# Changes to a nanobody designed against PTS glucitol/sorbitol transporter subunit IIA

The target is PTS glucitol/sorbitol transporter subunit IIA from Bacillales.

Target sequence, possibly one domain of the protein: MKSIVTQIGEMALQFEDERVIVFFGPKAPKELRDISIIHESEVAFDGTLLQPNHHLLFGDQVYNITLVGTEAASNFAELGHISVYFSEPPVEILPGAVYVQPYRWPKLELGMTIEIR

Starting nanobody, numbered sequentially along the chain: QLQLVESGGGLVQAGGSLRLSCTASGRAIIMGWFRQGPGKEREFVASINVVSDSTYYADSVKGRFTISRDNAKNTLYLQMNSLKSEDTAVYYCAKSNVIDTRTNGLTEGYVEVWGKGTRVTVSS

Predicted structure:
């Protein structure tokens, strides 16, 4: 599954202390675009690869998926939407959340590829 | 670690007004209020997207309650007017950085952090 960053919301990368980045496809509601990384794919979004021990890539920055919320795959398939945490997961995670490691805050820029494999 | 600190609860006569406050120690994408009346399940009251200021209200409070925020103080408010005995409840502040896309608001299953609650009693 591959997509490309097409917009970076004004606030999207300002939650470093909270360790979360929100991703959304092109159908993102207007009120959520300012907090989101908008990405697009020529094919329909596919969340089936959002699984523990699979990988999330931002350009050449590789992250291992450690835990996936119960609705993350379906939200991603429907809307390109996930909330990615760069931190140790709590005992119970929210349904739309995806946790990754390492916890290094990524560099994200327009035109960068996003890949799940 | 995020904390939510509520204040402003108390005893008020029916028809009166009360203002609740909630101060957060970290940033939030969405904040809101839930309440739990005696013998009832906790229910949604109102939410606000902290970036866009978009607001959502339960039907039972529309026109009477107003949610707002002060970004400089990282504080959420609930102005409650025309109070009724049915509004008697413990009111909980809530926040999340994970969004339930089905509602565009804050739902209980998506609340990341709960406050301890503040009691509101509306008397006849």

All structures and binding outcomes described here are computed, and none has been measured.

(1) V98K+I99H, in the binder's third binding loop (CDR3), ranks far lower than the starting design. Val98 originally sits against target Ser83, Tyr85, Leu94 and Gly96, and Ile99 against target Leu32. The mutant cannot be placed reliably, perhaps because charged or polar groups suit these largely nonpolar contacts poorly. The starting sequence remains the working design.

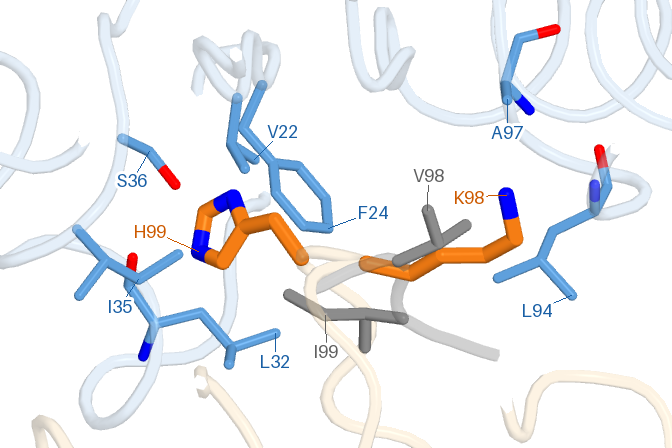
V98K+I99H laid onto the earlier pose near target Leu32 and Leu94, with old side chains gray, new ones orange and target residues blue. Throughout, dashed lines are the polar contacts of just the one model drawn; the text goes by what most predictions agree on, which may be fewer bonds.

(2) N97M, also in CDR3, is predicted to be deleterious and is dropped. Asn97 touches target Val20, while methionine also reaches target Phe15 and Glu18. The wider contact brings no benefit, and the contacts do not explain the decline.

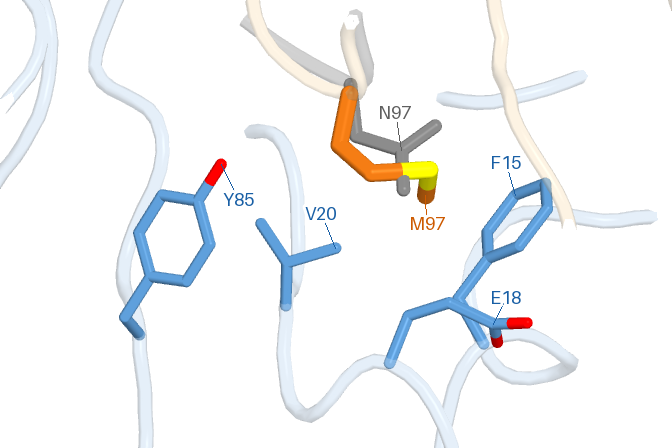
N97M with target Phe15, Glu18, Val20 and Tyr85.

(3) E112Y scores far below the working design. Glu112, late in CDR3, hydrogen-bonds to target Tyr85 and lies against target Leu94, whereas the mutant has no dependable binding geometry. A bulky ring probably cannot reproduce the carboxylate's bond to the Tyr85 hydroxyl.

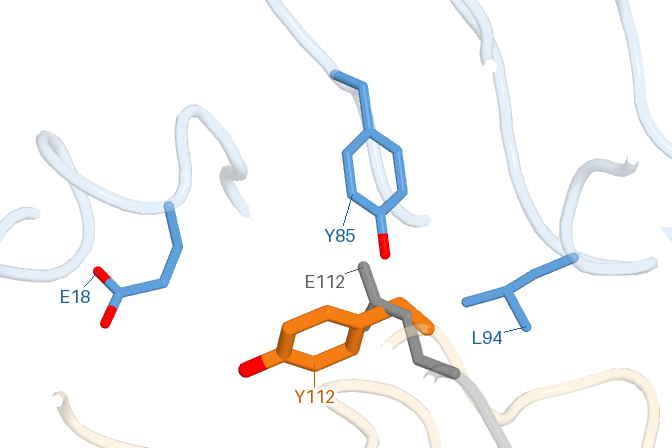
E112Y with target Glu18, Tyr85 and Leu94.

(4) R27Q+N49R+V98W is much less likely to bind, by the model. In CDR1, Arg27 hydrogen-bonds to target Gln14 and lies along Phe15 and Glu18; in CDR2, Asn49 bonds to the backbone of target Glu31. No convincing complex forms after the changes. Tryptophan may crowd the site of binder Val98, but with all three loops altered the cause is unresolved.

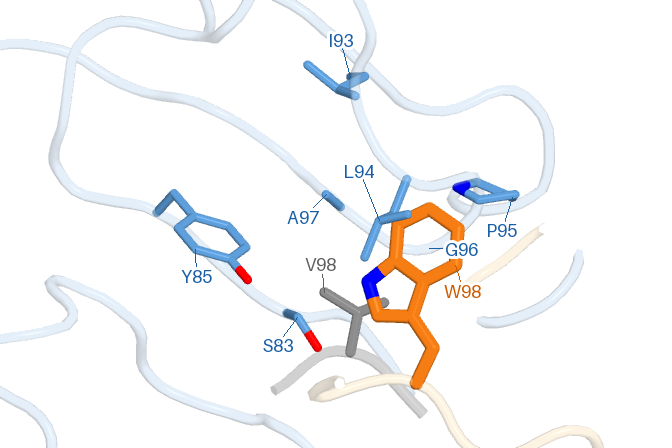
V98W laid onto the earlier pose near target Ser83, Tyr85, Leu94 and Gly96.

(5) G26R+V98M+V111F is predicted to be highly damaging. Binder Gly26 only grazes target Glu18, and Val111 target Leu94, while Val98 is closely engaged. All three residues grow, and the mutant's placement becomes uncertain. Crowding is plausible, although no single change can be blamed.

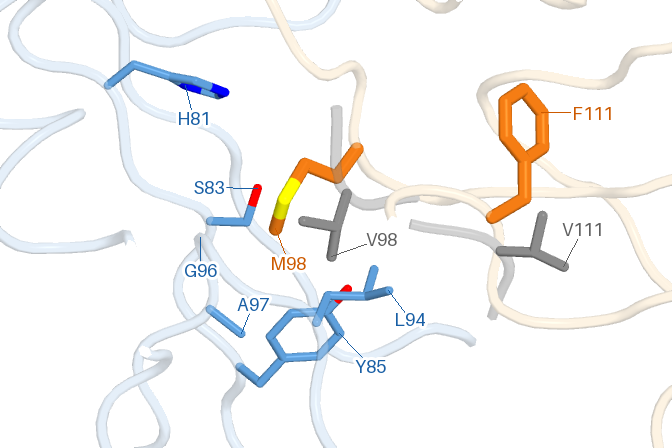
V98M+V111F with target Ser83, Tyr85 and Leu94.

(6) N49L+R102K ranks higher and becomes the working design. Leu49 trades the hydrogen bond to the target Glu31 backbone for packing against Glu31 and Leu32, both in a helix. In CDR3, Lys102 keeps the salt bridge that arginine makes with target Glu71. The new nonpolar contact is a likely source of the gain, though this mutant does not separate the two changes.

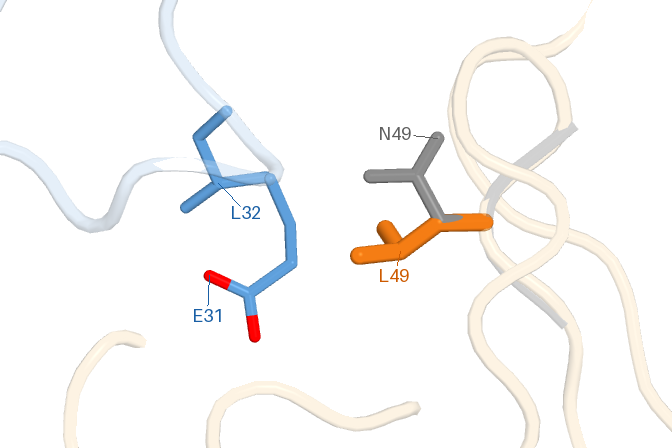
N49L with target Glu31 and Leu32.

(7) A28F+V98Q scores far below the new working design. Binder residue 28 only brushes target Phe15, before and after. Gln98 stays against target Ser83, Leu94 and Gly96 and adds hydrogen bonds to Tyr85 and the Gly96 backbone, while binder Arg27 gains packing with target Gln14. The new bonds may not repay the cost of burying a larger, polar side chain, but Phe28 could also be responsible.

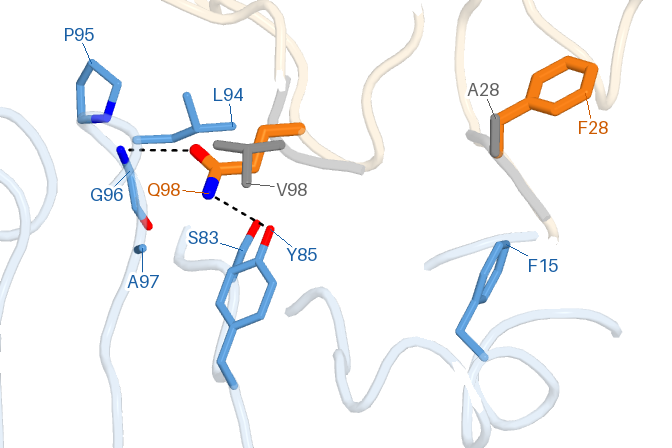
A28F+V98Q with target Phe15, Ser83, Tyr85 and Gly96.

(8) R27K+I99L+Y110A is predicted to be strongly deleterious. Lys27 keeps most of arginine's contacts, bonding to the backbone of target Gln14 instead of its side chain, and Leu99 still meets target Leu32. In CDR3, Ala110 loses tyrosine's hydrogen bond to target Glu71 and most of its contact with Pro95. That is the most visible loss, though its effect is not isolated.

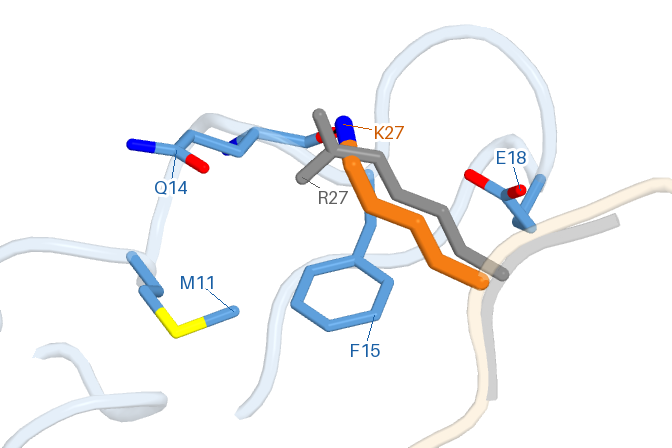
R27K with target Met11, Gln14, Phe15 and Glu18.

(9) G109S is predicted to be beneficial and is carried forward. Both glycine and serine merely skim target Leu94 and Pro95. Elsewhere, binder Arg27 gains packing with target Gln14, and binder Asn97 with target Phe15. The benefit therefore seems indirect, possibly because serine restricts the CDR3 backbone more than glycine does.

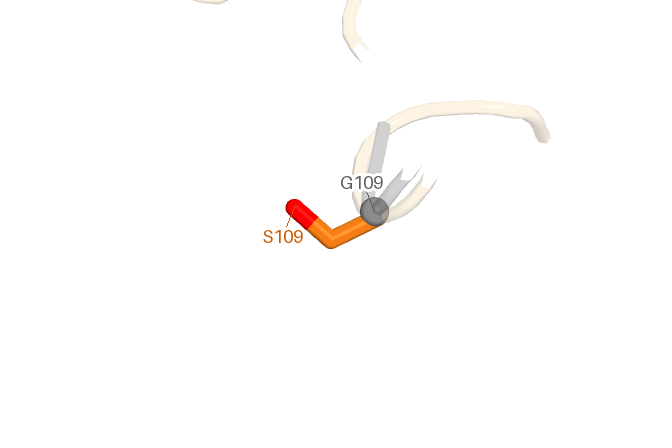
G109S, with no target residue close enough to be drawn.

(10) N97S+Y110F ranks far lower than the working design. Asn97 rests against target Phe15 and Val20, and Tyr110 engages target Glu71 and Pro95, but the mutant finds no reliable orientation. Phenylalanine lacks the hydroxyl that bonds to Glu71, and serine has less reach than asparagine; either loss could matter.

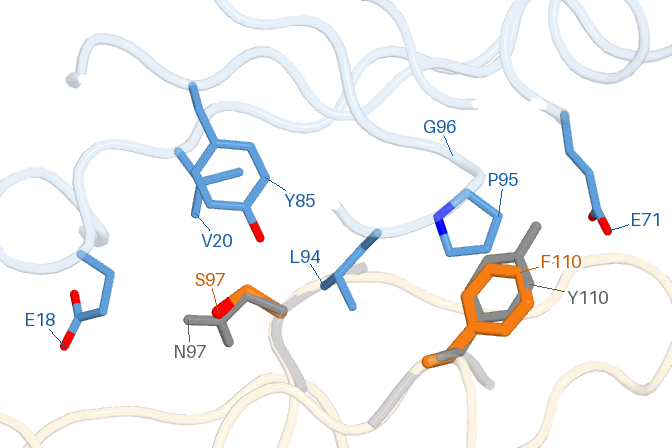
N97S+Y110F with target Val20, Glu71 and Pro95.

(11) With E112M, the binder is far less likely to bind, by the model. Methionine could in principle cover target Leu94 but cannot replace glutamate's hydrogen bond to target Tyr85, and the complex is no longer well defined. Together with E112Y, this suggests that the carboxylate itself matters.

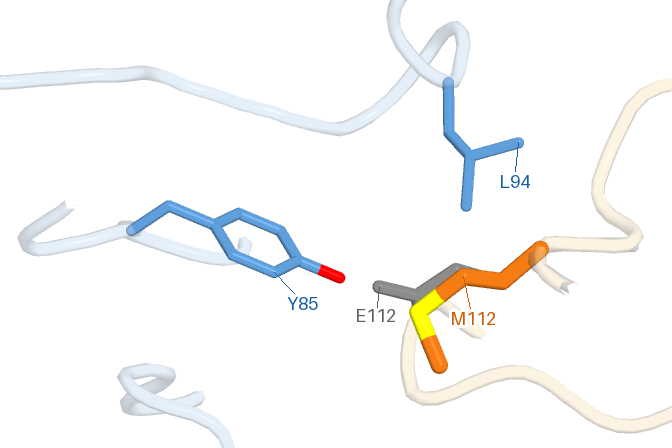
E112M with target Tyr85 and Leu94.

(12) S54R+N97E is predicted to be severely damaging. Ser54, in CDR2, scarcely reaches target Glu31, while Asn97 contacts target Phe15 and Val20. The mutant yields no trustworthy complex. Glu97 might be repelled by nearby target Glu18, but Arg54 cannot be excluded as a cause.

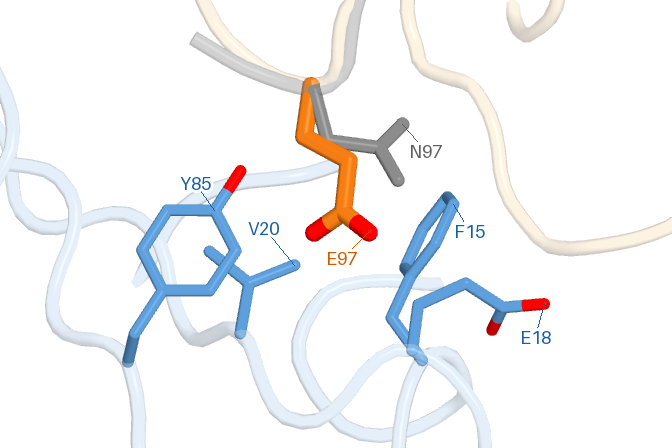
N97E laid onto the earlier pose near target Phe15, Glu18 and Val20.

(13) A28G scores far below the working design. Its own contact with target Phe15 stays marginal, but neighboring binder Arg27 loses a hydrogen bond to target Gln14 and its packing with Gln14 and Glu18. A new contact between binder Asn97 and target Glu18 does not compensate. Glycine may loosen the stretch of CDR1 that positions Arg27.

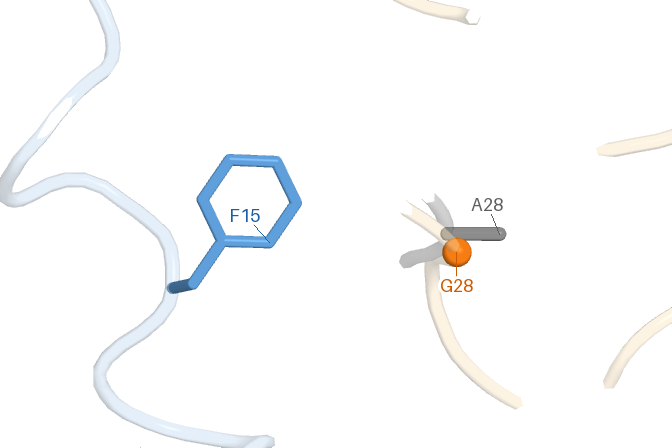
A28G with target Phe15.

(14) L49S ranks lower and is not kept. Leucine's contacts with target Glu31 and Leu32 disappear, serine makes no lasting replacement, and binder Val51 loses touch with target Met11. This single change supports a role for nonpolar bulk at position 49.

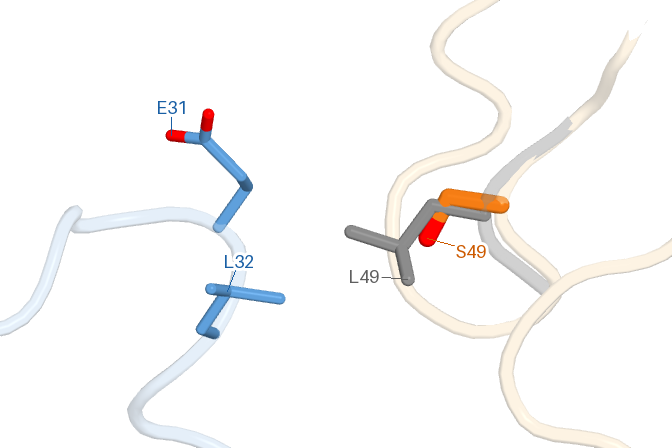
L49S with target Glu31 and Leu32.

(15) R27Y is predicted to be strongly deleterious. Tyrosine keeps the contact with target Phe15 and the bond from its own backbone to target Glu18, but loses the Gln14 interactions and the packing against Glu18. Binder Asn97 also leaves target Phe15. Although binder Lys95 gains a salt bridge to target Glu18, arginine's long, flexible hydrogen-bond donor appears to suit this site much better.

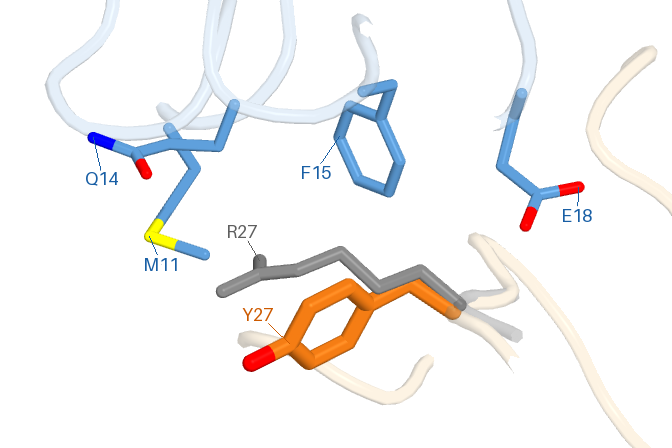
R27Y with target Met11, Gln14, Phe15 and Glu18.

(16) L49S+Y110I+V111L ranks far lower. The mutant has no settled position on the target. It combines the already unfavorable Ser49 with removal of the tyrosine that engages target Glu71 and Pro95, which may explain the steeper decline. The effect of replacing Val111, at the edge of target Leu94, is unknown.

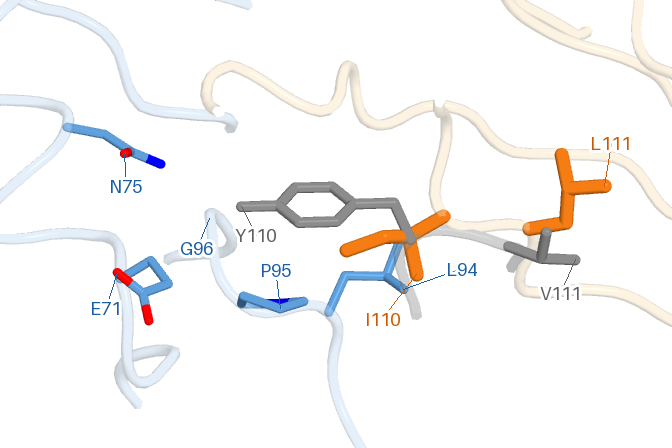
Y110I+V111L with target Glu71, Leu94 and Pro95.

(17) D100N+T101I+T103A, all in CDR3, is predicted to be advantageous and becomes the working design. Asn100 removes a negative charge close to target Glu71. Ile101 keeps threonine's contacts with target Phe24, Leu79 and His81 and adds Asn75, while binder residue 103 makes no consistent contact in either form. Reduced repulsion and better nonpolar packing may both contribute. The gain comes even though binder Lys102 loses its salt bridge to target Glu71.

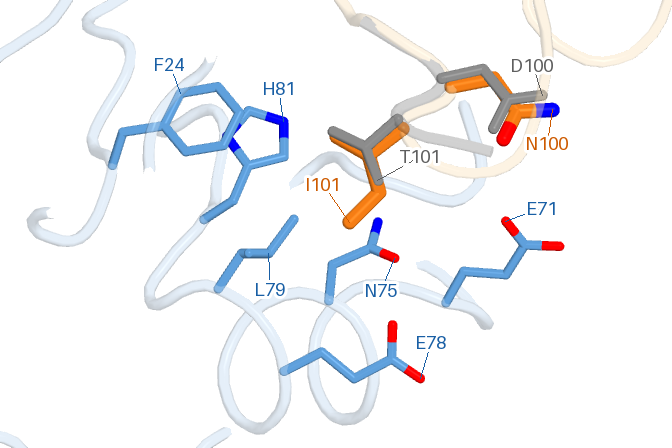
D100N+T101I with target Phe24, Glu71, Asn75, Leu79 and His81.

(18) L49N+I101T scores below the working design and is discarded. Both positions return to their starting residues: Asn49 only grazes target Glu31 and Leu32, and Thr101 no longer reaches target Asn75. Binder Lys102 gains a hydrogen bond to that Asn75, while binder Tyr110 loses packing with target Glu71. The result fits a preference for nonpolar side chains, without showing each position's share.

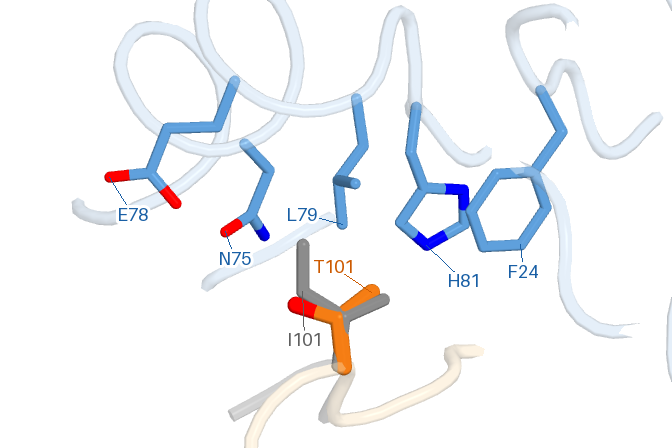
I101T with target Phe24, Asn75, Leu79 and His81.

The best design overall is mutant 17, which carries N49L+D100N+T101I+R102K+T103A+G109S. It ranks far higher than the starting design, and its interface is predicted with confidence.

Final sequence: QLQLVESGGGLVQAGGSLRLSCTASGRAIIMGWFRQGPGKEREFVASILVVSDSTYYADSVKGRFTISRDNAKNTLYLQMNSLKSEDTAVYYCAKSNVINIKANGLTESYVEVWGKGTRVTVSS

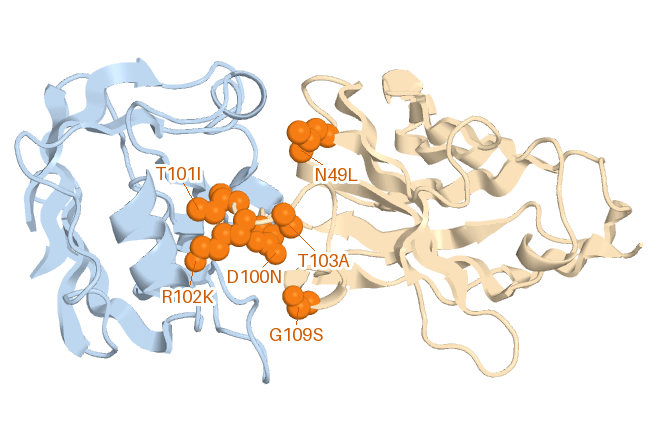
The final complex, with the target pale blue, the binder pale orange and side chains that differ from the start as orange spheres.

The predictions favor a binder that combines specific polar anchors with aliphatic packing. The best-supported anchors are Arg27, against target Gln14, Phe15 and Glu18, and Glu112, bonded to target Tyr85. Tyr110, at target Glu71 and Pro95, appears to be another, though it is only replaced alongside other changes. For packing, they favor Leu49 and Ile99 at target Leu32, Ile101 among target Phe24, Leu79 and His81, and a compact Val98 beside target Tyr85 and Leu94. Of these, only position 49 is tested alone.

Around these contacts, the predictions favor Asn97 at target Phe15 and Val20, possibly a neutral residue 100 near target Glu71, and Ala28 and Ser109 over glycine. A salt bridge from binder position 102 appears dispensable. They argue against replacing the anchors, shortening Leu49 or enlarging Val98, and an added contact or hydrogen bond does not by itself improve predicted binding.